# Nanobody swaps against a single-stranded DNA-binding protein

The target was a single-stranded DNA-binding protein from Neisseriaceae.

Target sequence: MSVQLSVRGNLGAEFNLRPVASPKNDEASIVLNFSVASPNFKRNAEGKSEVVSTEWISCEYWNRDAAHLHKILQVGMPVFVTGEERYETYTNRDGIEVRVRKLRVQDVFIVPTERVEAIKLRPKREQSQDNNHVEDADDDIPM

Starting nanobody, numbered sequentially along the chain: EVQLVESGGGLVQAGGSLRLSCVASGIDLDDRLLAWYRQPPGNERDWVATIFDDQLWYADSVKGRFTVSRDNAKNTLYLQMNSLEPEDTATYYCWDNEENIWGQGTLVTVSS

The predicted pose of the binder on its target:
Amino acid sequence: MSVQLSVRGNLGAEFNLRPVASPKNDEASIVLNFSVASPNFKRNAEGKSEVVSTEWISCEYWNRDAAHLHKILQVGMPVFVTGEERYETYTNRDGIEVRVRKLRVQDVFIVPTERVEAIKLRPKREQSQDNNHVEDADDDIPM
Amino acid sequence: EVQLVESGGGLVQAGGSLRLSCVASGIDLDDRLLAWYRQPPGNERDWVATIFDDQLWYADSVKGRFTVSRDNAKNTLYLQMNSLEPEDTATYYCWDNEENIWGQGTLVTVSS
């Protein structure tokens, strides 16, 4: 059973890659960690939107293209993120067990604002009888 | 065709050193996420070290003894292994994240 979340906000400064200690052959061996700052708004007396609180959502992106996303995403970028809610438990320095909410990301959507001047796409690979349009579809393990 | 070829494995006594090489063809190793893994006899493949840009990560079991590096001019990934222990005995593989391709492996045997 899983809880699905959708989070709209801005990419936070905690934006890094970490290795997976025991990756399986068909899974990513690197994880992109990031946070999303999701502000809550209310209208003030003048009719203007005012931030009253900010939810910080810890996100983990486990897909193989994590390193690619790390290259193209920028801290502060407006995003819409979807995924499965997970909880992790650790013991803090006081010996107390703490539960931390994580979002196991399924999709990251970039919101292209007027500040986006151009989008450059990598050229399509030459199509052949061996059509390999998924990066992890080439599971030809050497040994 | 993208290929990774490991070399430099062999028999070494405990406390010794070896340097493994992984030569790439069909890709340019610059600006890629690359890793070393090892498979001890009869066991699953274990992560050893990762390099991406100027970031280096090591498994706890090898931290301080192993150093991963890259020579872009030679298109080669290295693993310098010092203070080797019998538990380091394994077939060592290099791996490229973007293409998800492995080398054939090079066997390292550490005798006590």

All structures and binding effects described here were computed, not measured.

## 1. Glu98 to Asp

Swapping Glu98 to Asp in the binder's CDR3 left predicted affinity about unchanged. Glutamate had no steady partner, and the shorter acid only grazed target Arg64. The starting design remained the best design so far.

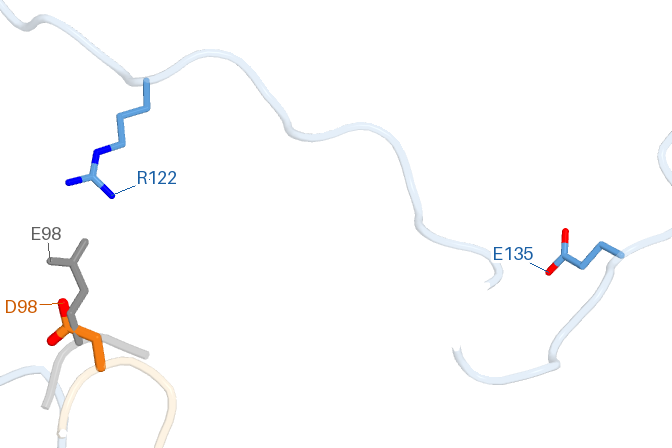
Glu98 to Asp, with the old side chain gray, the new one orange, and target Arg122 and Glu135 blue. The close-ups each come from a single predicted structure, whose polar contacts are dashed; only those that persist from model to model count as bonds in the text.

## 2. Asp31 to Val, Leu33 to Asp

With Asp31 to Val and Leu33 to Asp in CDR1, predicted affinity decreased. Asp31 had formed a salt bridge with target Lys71, while Leu33 had rested against target Ile30 and Ala67. The variant could not be placed reliably; losing an ion pair or pushing charge onto a nonpolar patch could each have contributed.

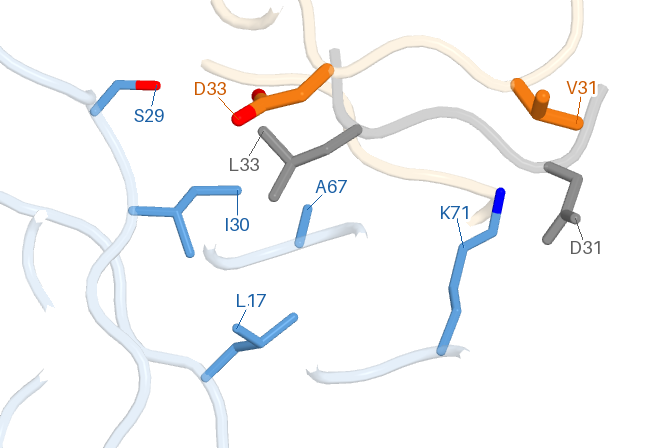
Asp31 to Val and Leu33 to Asp, with target Ile30, Ala67 and Lys71.

## 3. Phe52 to Pro

Phe52 to Pro, in CDR2, was inferior by the score. The aromatic ring had lain against target Leu17 and Lys71, and without it the modelled binding position was uncertain. Proline probably offered too little surface, and may have distorted the loop.

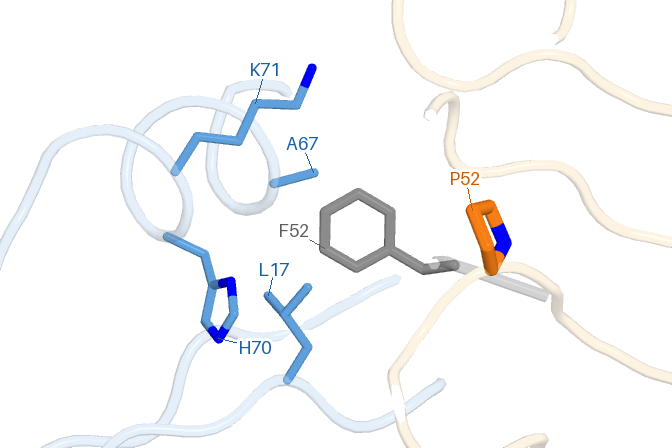
Phe52 to Pro, overlaid on the earlier pose, with target Leu17, Ala67 and Lys71.

## 4. Arg32 to Asp

The predicted effect of Arg32 to Asp in CDR1 was positive. Arginine had made no lasting contact, whereas aspartate formed a salt bridge with target Arg125 as the binder shifted. The charge reversal likely suited this basic stretch of the target, and it was carried forward.

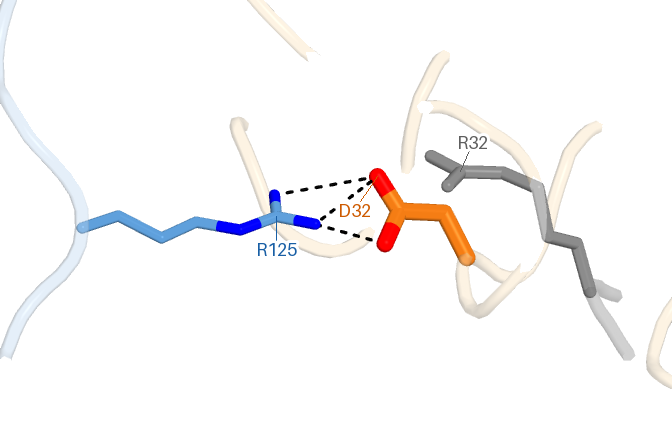
Arg32 to Asp, with target Arg125.

## 5. Glu98 to Asp, Glu99 to Gln

Glu98 to Asp and Glu99 to Gln, both in CDR3, increased predicted affinity. Position 98 went from brushing target Arg64, Ala67 and Arg125 to hydrogen bonding with target His68. Position 99 gave up its salt bridge to target Arg125 but still leaned against it.

Elsewhere, the binder's Asp28 backbone bonded to target Arg125, its Phe52 met target His68, and its Asp53 paired with target Lys71. These gains may have outweighed the lost salt bridge. Both swaps were kept, their separate contributions unknown.

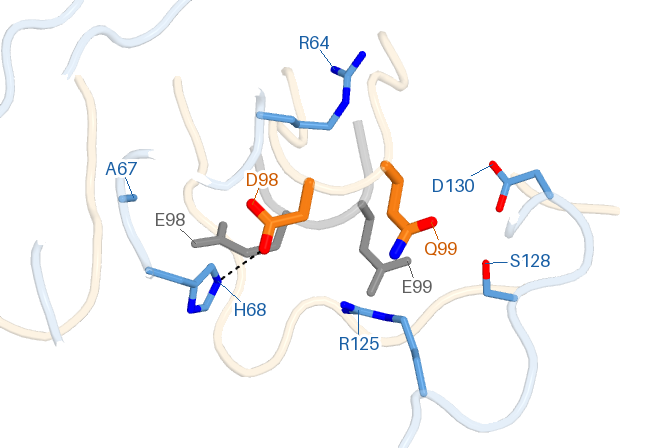
Glu98 to Asp and Glu99 to Gln, with target Arg64, His68 and Arg125.

## 6. Asp32 to Trp, Phe52 to Asn

The variant with Asp32 to Trp and Phe52 to Asn was far inferior by the score. Trp32 lay against target Arg122 and Arg125 but could not replace the salt bridge. Where Phe52 had covered target Ala67 and His68, the small, polar asparagine only skimmed Ala67 and Lys71. The binder moved, and its Asp98 lost the bond to target His68. Either swap could have been responsible.

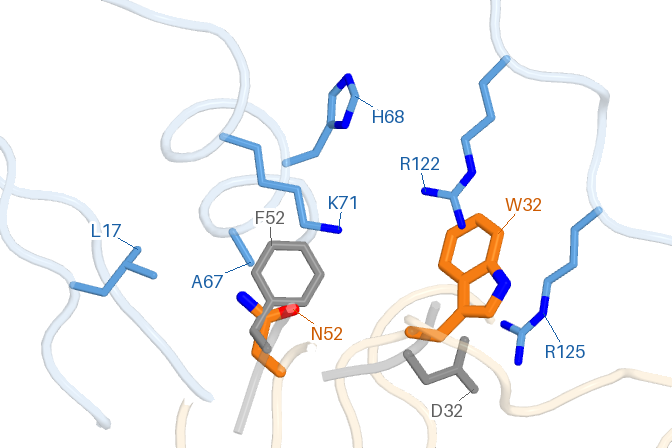
Asp32 to Trp and Phe52 to Asn, with target Ala67, His68, Arg122 and Arg125.

## 7. Asp32 to Glu, Gln99 to Tyr

After Asp32 to Glu and Gln99 to Tyr, predicted affinity decreased sharply. Both original residues had engaged target Arg125. A longer acid and a bulky ring may have crowded that spot, but no dependable complex emerged to show it.

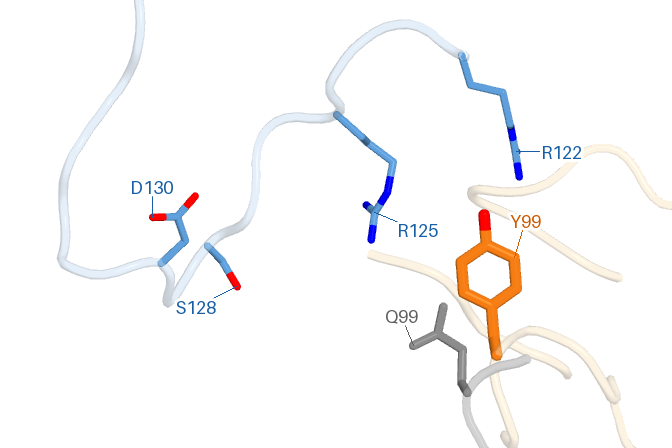
Gln99 to Tyr, with target Arg122 and Arg125.

## 8. Phe52 to Tyr, Trp95 to Leu

Combining Phe52 to Tyr with Trp95 to Leu proved superior by the score. Tyr52 retained contact with target Ala67 but not His68. In CDR3, Trp95 had pressed against target Ala28 and Ser29, while leucine scarcely reached Ser29.

The binder resettled, losing some contacts but gaining hydrogen bonds from its Arg45 backbone to target Ser22 and from its Asn97 to the target's Ser29 backbone. Less bulk at position 95 may have permitted this fit. The variant became the best design so far.

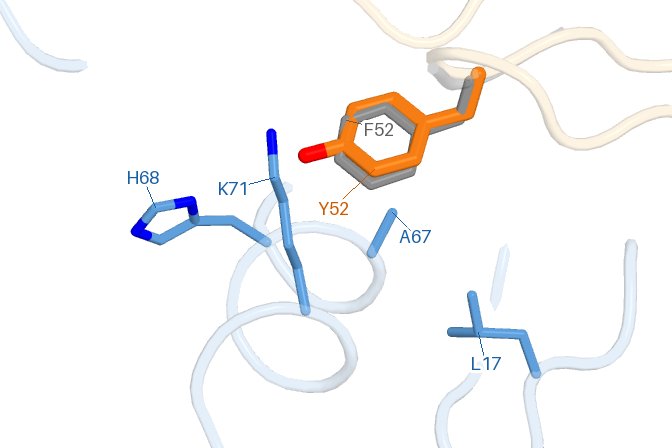
Phe52 to Tyr, with target Ala67, His68 and Lys71.

## 9. Asp98 to Asn

The predicted effect of Asp98 to Asn was roughly neutral. In this pose, acid and amide alike only brushed target Arg64, so the charge apparently mattered little. Asp98 stayed.

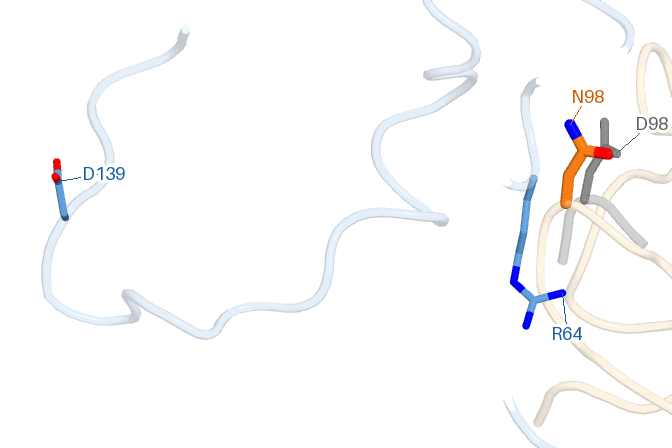
Asp98 to Asn, with target Arg64 and Asp139.

## 10. Tyr52 to Phe

Returning Tyr52 to Phe increased predicted affinity. Without the hydroxyl, the ring extended its contact from target Ala67 to His68 and Lys71, suggesting a closer fit against that helix. Target His68 also gained hydrogen bonds with the binder's Asp98 and its Asp31 backbone.

The swap was kept. This design differed from variant 5 only by Trp95 to Leu, which isolated that swap as a predicted gain.

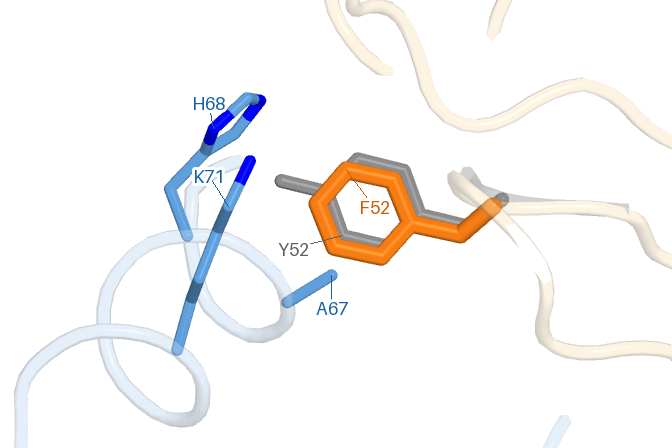
Tyr52 to Phe, with target Ala67, His68 and Lys71.

## 11. Asp53 to Tyr, Asp98 to Asn

Together, Asp53 to Tyr and Asp98 to Asn had a negative predicted effect. In CDR2, Tyr53 still touched target Lys71 but offered no complementary charge. Asn98 lost the hydrogen bond to target His68, and binder Gln99 left target Arg125. Unlike in variant 9, Asp98 had a bond to lose, though the cost could not be assigned to either swap.

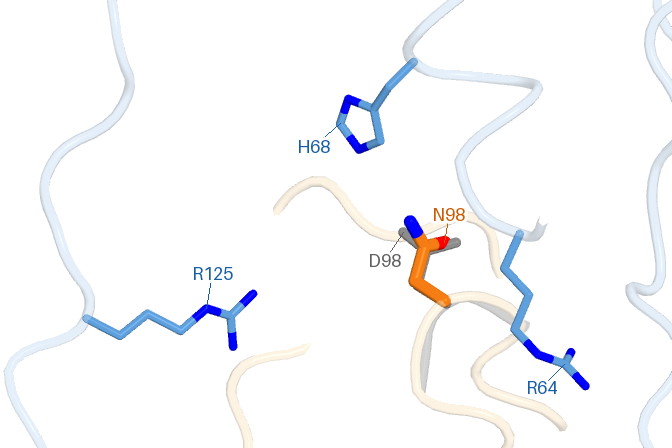
Asp98 to Asn, with target Arg64, His68 and Arg125.

## 12. Trp57 to Val, Asp98 to His

Trp57 to Val with Asp98 to His was far inferior by the score. CDR2's Trp57 had covered target Leu17 and Pro19, and Asp98 had bonded to target His68. The variant had no trustworthy placement, perhaps because valine was too small for the hydrophobic patch or histidine disrupted the bond.

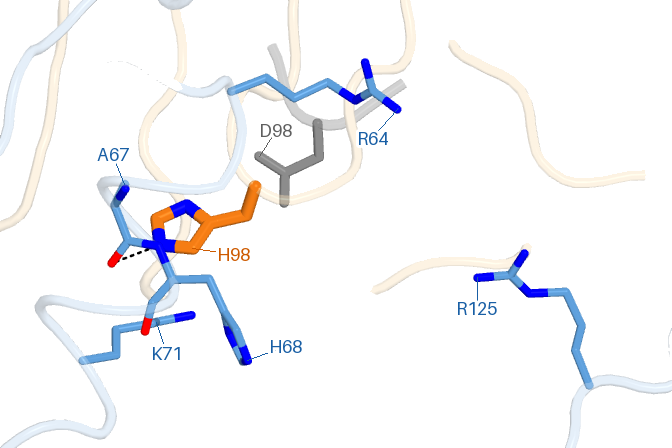
Asp98 to His, with target Arg64 and His68.

## 13. Asn97 to Lys

Asn97 to Lys in CDR3 greatly decreased predicted affinity. Asparagine had hydrogen bonded to the side chain of target Ser29 and the backbones of target Ser29 and Arg64. With lysine, the binding position became unclear. A long, positive side chain probably could not reproduce the compact amide's network, especially beside an arginine.

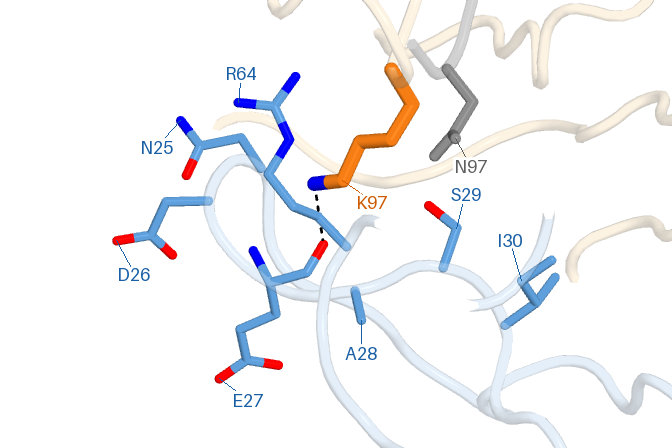
Asn97 to Lys, with target Ser29 and Arg64.

## 14. Phe52 to Trp, Leu95 to Thr

For Phe52 to Trp plus Leu95 to Thr, the predicted effect was negative. Threonine, like leucine, hardly met target Ser29. The larger ring at 52 reached target Leu17 but left His68. Binder Asp31 lost its links to target His68 and Arg122, and binder Asp53 its salt bridge to target Lys71, possibly displaced by the added bulk.

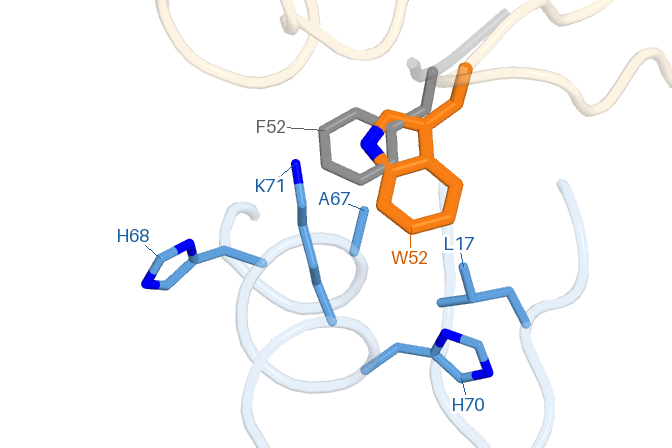
Phe52 to Trp, with target Leu17, His68 and Lys71.

## 15. Asp98 to Ala, Asn100 to Arg

Asp98 to Ala and Asn100 to Arg in CDR3 had a strongly negative predicted effect. Position 98 traded its bond to target His68 for a backbone bond to target Arg64. Asn100 had hydrogen bonded to that arginine, whereas Arg100 brought a like charge close to it. Binder Asp31 and Phe52 also let go of target His68. Repulsion and these losses plausibly outweighed new contacts around target Asn25.

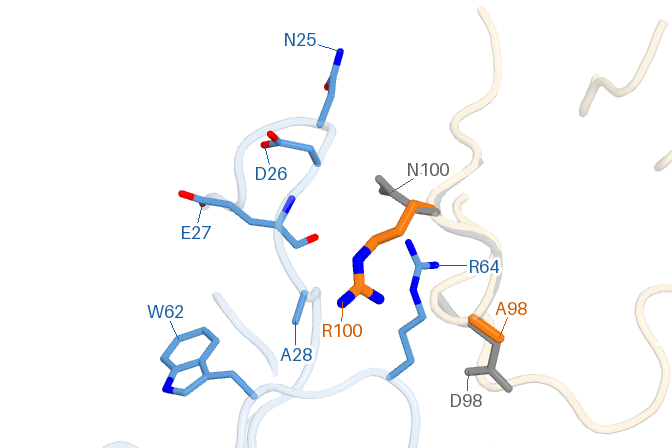
Asp98 to Ala and Asn100 to Arg, with the old binder overlaid on the new pose, beside target Glu27, Ala28 and Arg64.

## The resulting design and the target's preferences

Variant 10 was the best overall, far superior to the start by the score, with a confidently predicted interface. It carried Arg32 to Asp, Trp95 to Leu, Glu98 to Asp and Glu99 to Gln.

Final sequence: EVQLVESGGGLVQAGGSLRLSCVASGIDLDDDLLAWYRQPPGNERDWVATIFDDQLWYADSVKGRFTVSRDNAKNTLYLQMNSLEPEDTATYYCLDNDQNIWGQGTLVTVSS

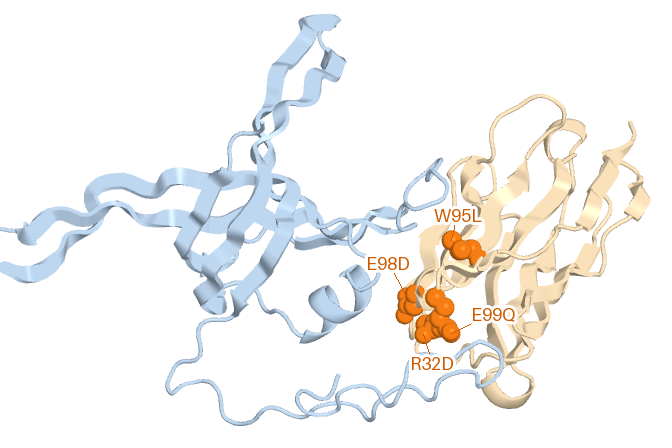
The final complex, with the target pale blue, the binder pale orange and side chains differing from the start as orange spheres.

The predictions favored aspartates at binder positions 31, 32 and 53, facing target Arg122, Arg125 and Lys71. Nonpolar contact came from Leu33 on target Ile30, Phe52 on the target helix around His68, and Trp57 on target Leu17 and Pro19. Framework Tyr37, Arg45 and Trp47, never varied, held the target from Pro19 to Pro23. In CDR3, the predictions favored leucine over tryptophan at 95, followed by short polar side chains: Asn97 for target Ser29 and Arg64, Asp98 for target His68, and Asn100 for target Arg64.

The clearest things to avoid were lysine at binder position 97 and proline at 52, where tyrosine also trailed phenylalanine. Paired swaps argued less directly against charge at 33, larger residues at 32, a small residue at 57 and positive charge at 100.